# Side-chain swaps in an antibody against dihydroneopterin aldolase

The target is dihydroneopterin aldolase from Eikenella: MDTVFLHGLKAQTLIGVFDWERRQPQTVLLDIDIRADLGAAEKSDNVADTISYAEAAELVTAALAGQQFFLLEALAGYVAQLLLKHFPSCESVRIKAVKPGILPGVASVGVVMERGRVEAT

The starting antibody Fv, with VH and VL each numbered sequentially: VH: EVQLVQSGAEVKKPGSSVKVSCKASGGKFSLQIISWVRQAPGQGLEWMGGIFPIIGDTNYAQKFQGRVTITADESTSTAYMELSSLRSEDTAVYYCARLYLGLAEKSIWGQGTLVTVSS VL: NFMLTQPHSVSESPGKTVTISCTRSSGKILYSLVYWYQQRPGSAPTTVIYRNDERPSGVPDRFSGSIDSSSNSASLTISGLKTEDEADYYCQSRDVDTGHIVFGGGTKLTVL

Predicted complex (target, then binder):
Amino acid sequence: MDTVFLHGLKAQTLIGVFDWERRQPQTVLLDIDIRADLGAAEKSDNVADTISYAEAAELVTAALAGQQFFLLEALAGYVAQLLLKHFPSCESVRIKAVKPGILPGVASVGVVMERGRVEAT
Amino acid sequence: EVQLVQSGAEVKKPGSSVKVSCKASGGKFSLQIISWVRQAPGQGLEWMGGIFPIIGDTNYAQKFQGRVTITADESTSTAYMELSSLRSEDTAVYYCARLYLGLAEKSIWGQGTLVTVSS
Amino acid sequence: NFMLTQPHSVSESPGKTVTISCTRSSGKILYSLVYWYQQRPGSAPTTVIYRNDERPSGVPDRFSGSIDSSSNSASLTISGLKTEDEADYYCQSRDVDTGHIVFGGGTKLTVL
């Protein structure tokens, strides 16, 4: 099982529970790992046979700009479901969502969530 | 450059249904959250629901749950709103709109479709 | 969902300043961003304020938006009123829990 990834994706959305976080959209940093079988793309060298990281970035950025959240868990879960729904060949996703610099003495805070499909055997 | 163009005015009988179309041009249709908003004569704006075409998710205002169906056809870049069991109180101008601006500065609205429900 | 309450009408003379309020009934006004729309008769609404207090390009700087957490309200302020400002004005916000869009009841601005 292979991985297409986007690390350090910047997205704007309303996120957080504090009043100052709610006054304007905040930048969230996303690390996204999309697990899929890339064997066909390896053989064909055809972009149609892979998961486009450019398409994934555009989709996630556009979707989050249209959304509003209180919790990073809700944001990360939303992104995971969005990618699983849009990319049928995606077997699972891992989403790390990070808010930089919001606690004293802590460089960043975040969540990591994994979501997948149920495999038939 | 995104534009939303709606189907023409309709006159309907009570108890019937109406389906209004909203064709998008410019931008990527599947990434546009399309809302439907109505305005009765002399009244304010009332959000009815919306659709995110790329994933097919719909969301309906509680007042219209059960009477409204919103769909999208990506191949024609067209959203649809169907309202059933029409009453005289459903007489209004119906707009499709892109209201989820994110980083965009302006909403995009269709020209409006007058639906008249006459007894 | 919550409600957004606006005065039904306001009026003021050309050159003066008017403020239109938009009060949220439950939950905090800061839970979601507030947008303001202008609508002239027979036309679709247009955006005059986005994301609480920002103006789209082409909107005069005499239009301003603000948020007051203590009164749980948003405000649209129009200074240097012109007769062309005569229109209906709507605030709009979003319910984070449901994703529903909520419009205020609208305010008819008359410039006398």

Every structure and binding effect here is computed by a model rather than measured.

## The CDR1 loops

The first mutant swaps S to H at position 32 of VL, where serine hydrogen-bonds to target Q68. It scores far below the parent, our name for the best design so far. The model cannot place it confidently on the target, perhaps because a histidine ring is too bulky to stand in for the small hydroxyl.

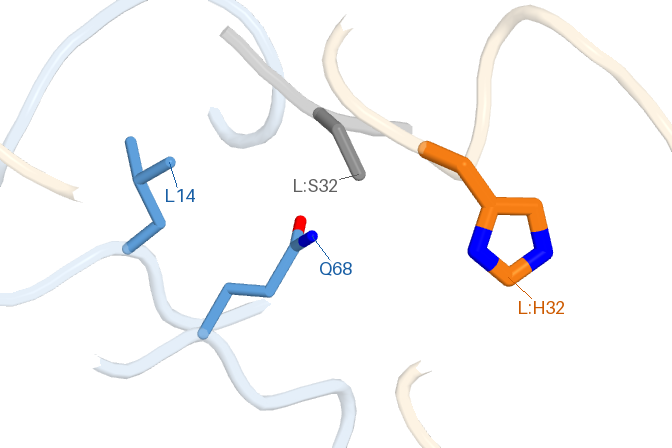
S (gray) to H (orange) at VL position 32, with target L14 and Q68 in blue. Throughout, dashed lines are the polar contacts of just the one model drawn; the description keeps to bonds found in a majority of the models.

In CDR-H1, the isoleucine at VH position 33 has no consistent target contact. Swapping I to G is predicted to impair binding severely. No reliable complex emerges, and direct contacts don't explain why, though the side chain may support nearby loops.

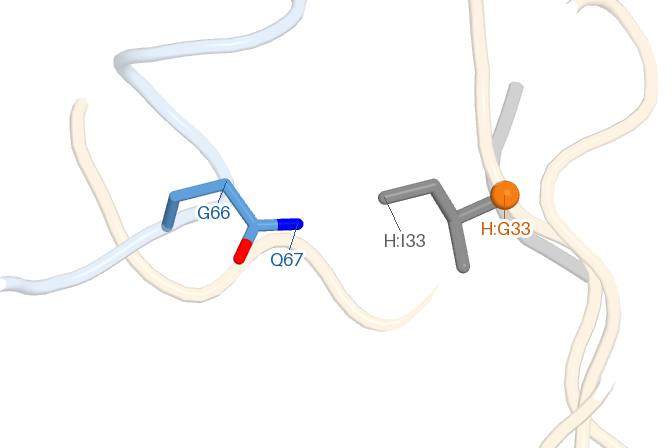
I to G at VH position 33, with target G66 and Q67.

Next is L to V at position 30 of VL, where leucine lies against target D19, R22 and R23. The mutant comes out far behind in the prediction. Its placement is uncertain; valine may give up leucine's reach while offering these charged residues no polar partner.

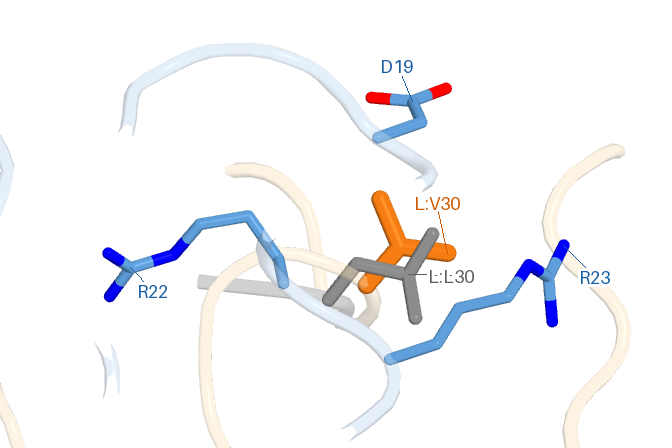
L to V at VL position 30, overlaid on the parent's pose, with target D19, R22 and R23.

## CDR-H2 and the VL loops

VH F52, in CDR-H2, rests on A63 in a target helix. With F to V at position 52, the modelled interface deteriorates sharply. The binding mode is unresolved, possibly because covering a residue as small as alanine takes a large side chain.

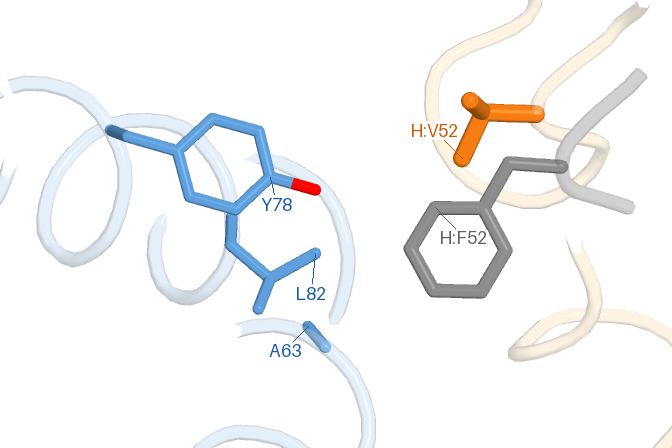
F to V at VH position 52, with target A63, Y78 and L82.

Back in VL, L to Q at position 30 replaces the leucine touching target D19, R22 and R23. This scores far below the parent, with no dependable docking. Polarity alone seems insufficient, and flexible glutamine may hold its amide in an unhelpful place.

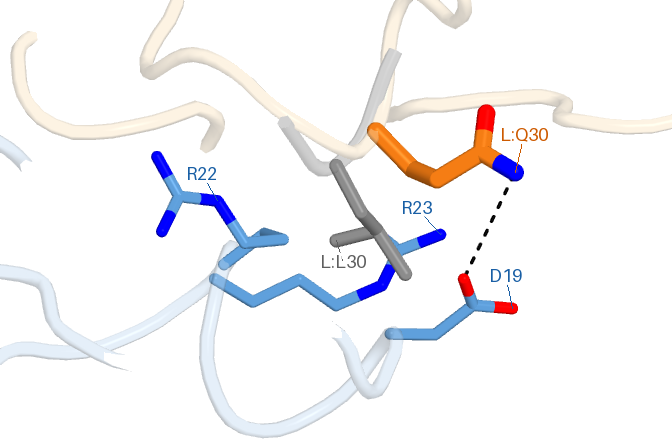
L to Q at VL position 30, with target D19, R22 and R23.

In CDR-L3, VL V96 nestles against target Q68 and F70. Swapping V to Y at position 96 is predicted to weaken binding greatly. The model finds no convincing fit, which suggests that the ring crowds a space suited to valine.

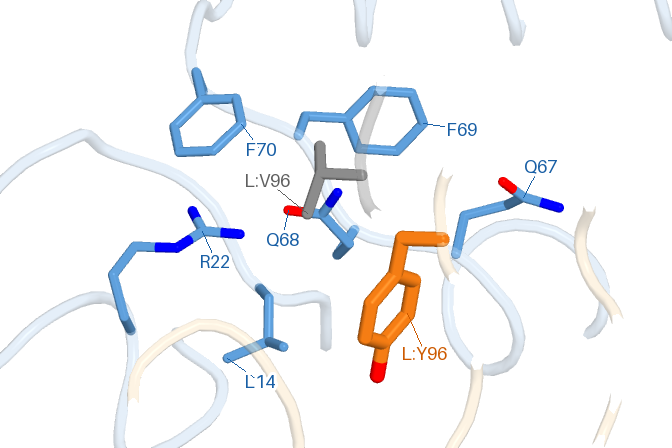
V to Y at VL position 96, with target residues including Q68, F69 and F70.

The next swap is I to Y at position 55 of VH. This CDR-H2 isoleucine contacts target L82 and K85, and its backbone hydrogen-bonds to K85. The mutant falls far behind in the prediction. Its pose is unreliable; a larger side chain could push the loop off the helix.

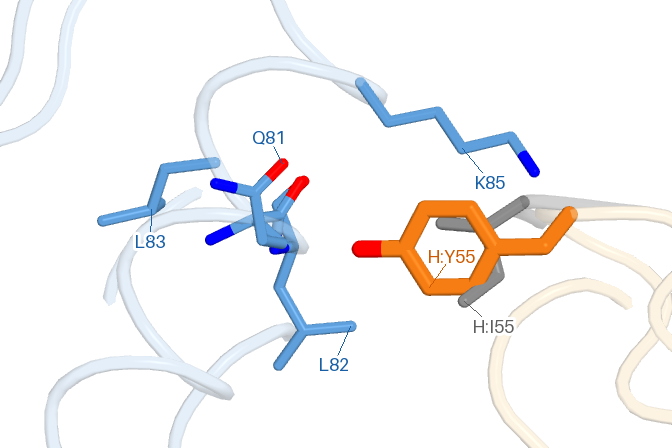
I to Y at VH position 55, with target Q81, L82, L83 and K85.

VL D97, in CDR-L3, makes no lasting contact with the target. With D to Y at position 97, the modelled interface improves. The tyrosine packs against target F70, probably giving that hydrophobic ring a partner that charged aspartate could not. This mutant becomes the parent.

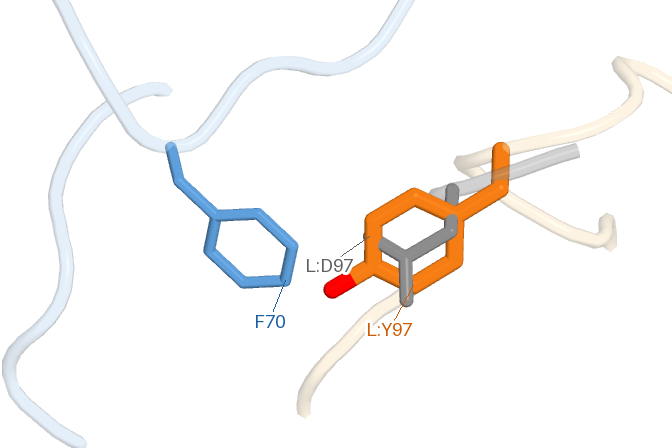
D to Y at VL position 97, with target F70.

In CDR-H2, I to H at position 54 of VH replaces a side chain that leans on target L59 and H86. The mutant scores far below the new parent. It has no trustworthy pose, and polar histidine may be a poor match for the target's leucine.

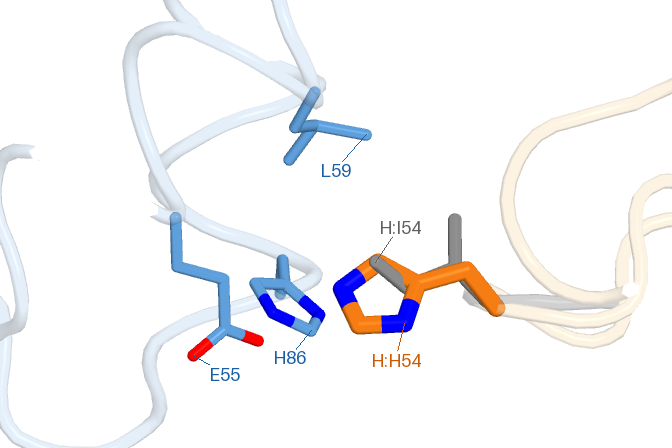
I to H at VH position 54, overlaid on the parent's pose, with target E55, L59 and H86.

## Around target F70

Y to L at position 97 of VL trades the ring touching target F70 for an aliphatic group. The modelled interface deteriorates badly, leaving the complex ill defined. Since both leucine and aspartate trail tyrosine, the site seems to favor aromatic shape or reach beyond simple hydrophobicity.

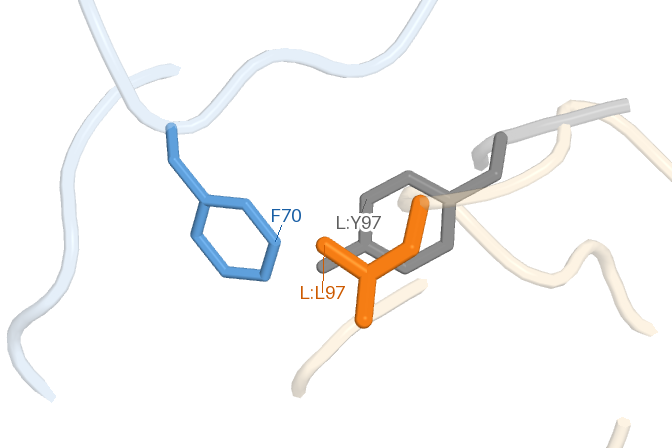
Y to L at VL position 97, with target F70.

VL Y31, in CDR-L1, also meets target F70, while its backbone hydrogen-bonds to target R22. Swapping Y to R at position 31 is predicted to impair binding heavily. No clear pose results. Arginine would remove aromatic packing and bring positive charge near R22, and either could matter.

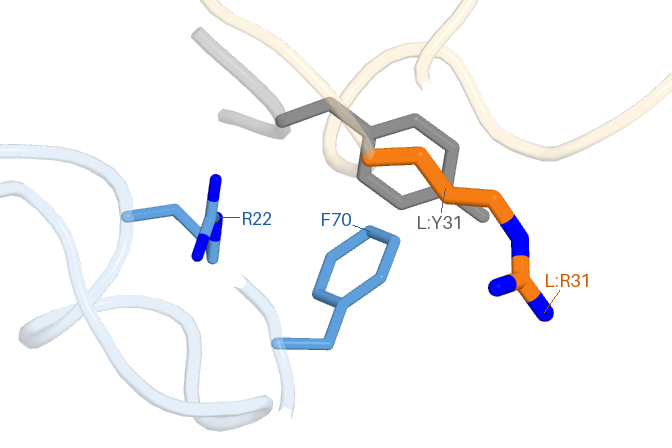
Y to R at VL position 31, with target R22 and F70.

## The CDR1 and CDR3 loops of both chains

In the current parent, VH L31 of CDR-H1 sits against target E58 and A62. L to I at position 31 comes out far behind in the prediction, and the model cannot settle on a placement. These side chains are the same size, so branching next to the backbone may spoil the fit.

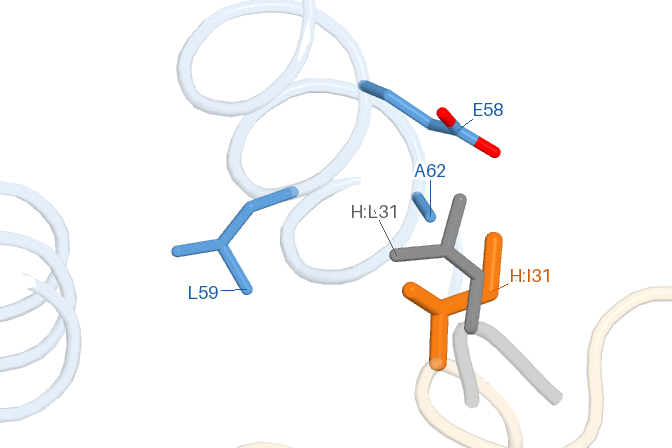
L to I at VH position 31, with target E58, L59 and A62.

In CDR-H3, Y to I at position 100 of VH replaces a ring that covers target G66. The mutant scores far below the parent. Isoleucine keeps no consistent target contact, probably because it cannot reach and lie along glycine's exposed backbone as a flat ring can.

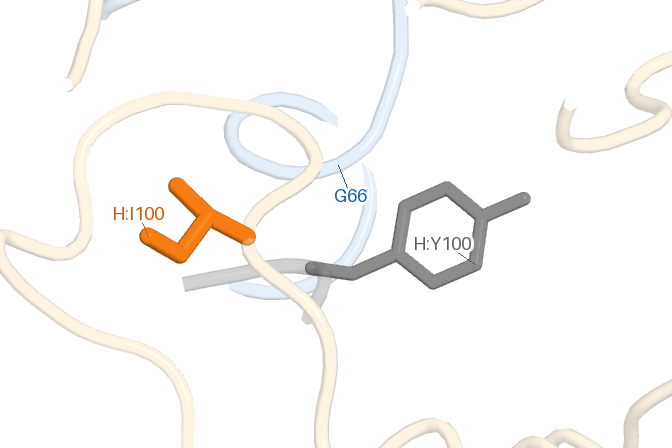
Y to I at VH position 100, with target G66.

V to T at position 96 of VL alters the valine contacting target Q68 and F70. The modelled interface deteriorates steeply. Threonine retains Q68 but loses F70; VL Y97 also loses F70, and VH F52 loses a contact it makes with target L59 in the parent. Together with the tyrosine mutant, this suggests that position 96 needs to be both compact and nonpolar.

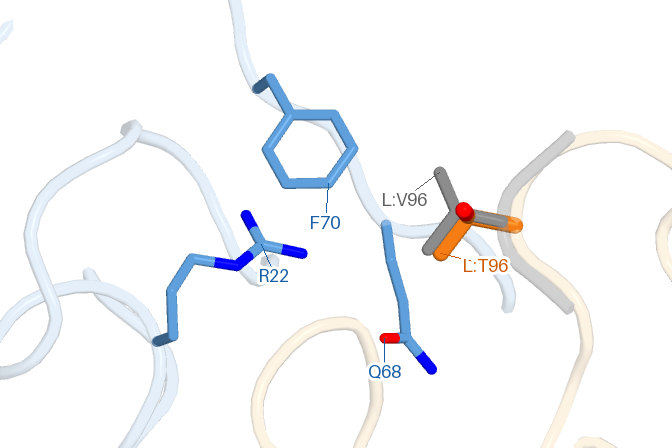
V to T at VL position 96, with target R22, Q68 and F70.

L to T at position 30 of VL again changes the leucine beside target D19, R22 and R23. This mutant comes out ahead in the prediction. Threonine touches D19 and hydrogen-bonds to it, although VL N52 loses its hydrogen bond to the backbone of target R23. A hydroxyl on a short side chain may supply what valine and glutamine could not, though those swaps were made in a parent lacking VL Y97. The threonine is carried forward.

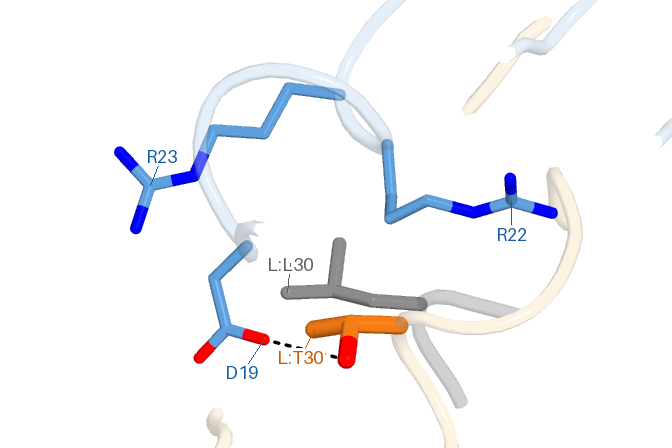
L to T at VL position 30, with target D19, R22 and R23.

VH G102, in CDR-H3, shares a backbone-to-backbone hydrogen bond with target A65. Swapping G to L at position 102 is predicted to improve binding. Leucine packs against target T13 and A65, and neighboring VH L103 gains contacts with target P25 and A65. Meanwhile, VL L33 trades target P25 for R23. The added side chain likely fills spare room and resettles the nearby loops. This swap is kept.

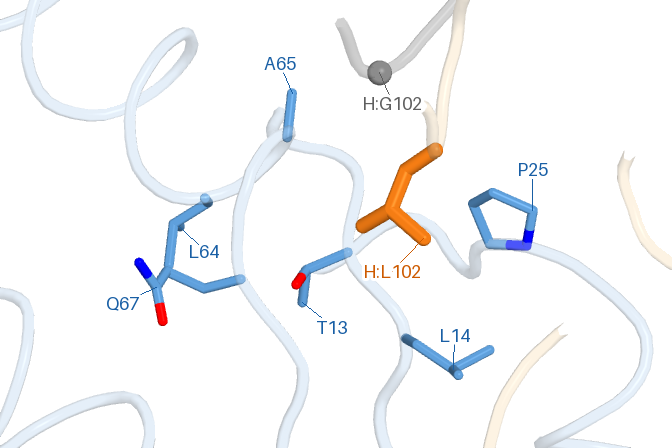
G to L at VH position 102, with target residues including T13, P25 and A65.

## The whole interface

The best design combines D to Y at VL position 97, L to T at VL position 30 and G to L at VH position 102. It scores far above the start, and the model is confident in its interface.

Its sequence: VH: EVQLVQSGAEVKKPGSSVKVSCKASGGKFSLQIISWVRQAPGQGLEWMGGIFPIIGDTNYAQKFQGRVTITADESTSTAYMELSSLRSEDTAVYYCARLYLLLAEKSIWGQGTLVTVSS VL: NFMLTQPHSVSESPGKTVTISCTRSSGKITYSLVYWYQQRPGSAPTTVIYRNDERPSGVPDRFSGSIDSSSNSASLTISGLKTEDEADYYCQSRDVYTGHIVFGGGTKLTVL

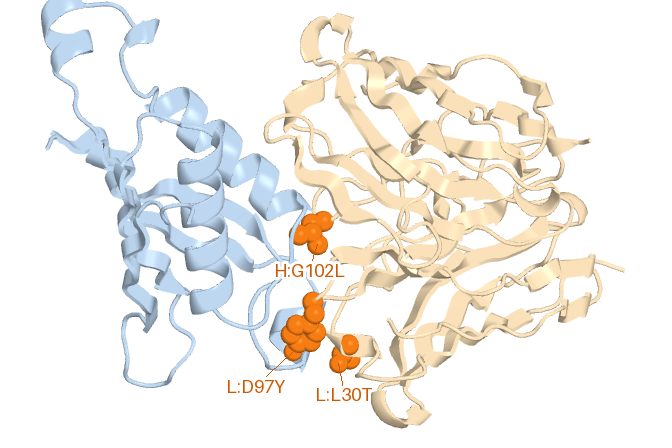
The final complex, with the target pale blue, the binder pale orange and side chains that differ from the start as orange spheres.

Around target Q68 and F70, the predictions favor tyrosines at VL 31 and 97, a compact nonpolar valine at VL 96 and a small hydrogen-bonding serine at VL 32. Beside target D19, they prefer threonine's short polar side chain at VL 30.

Along the target's helices, they favor hydrophobic VH residues of particular shapes: L31, F52, I54 and I55, with the ring of Y100 over target G66. VH L102 and L103 extend this packing around target A65. Modelled salt bridges link VH K28 to target E58, VH D57 to target K85 and VL D53 to target R23, though no mutant tests them.

The predictions argue against replacing the contacting rings, enlarging snug residues, adding polarity at VH 54 or VL 96, and stripping VH I33 to glycine. Even modest swaps deserve care, since moving a single branch at VH 31 carries a large predicted cost.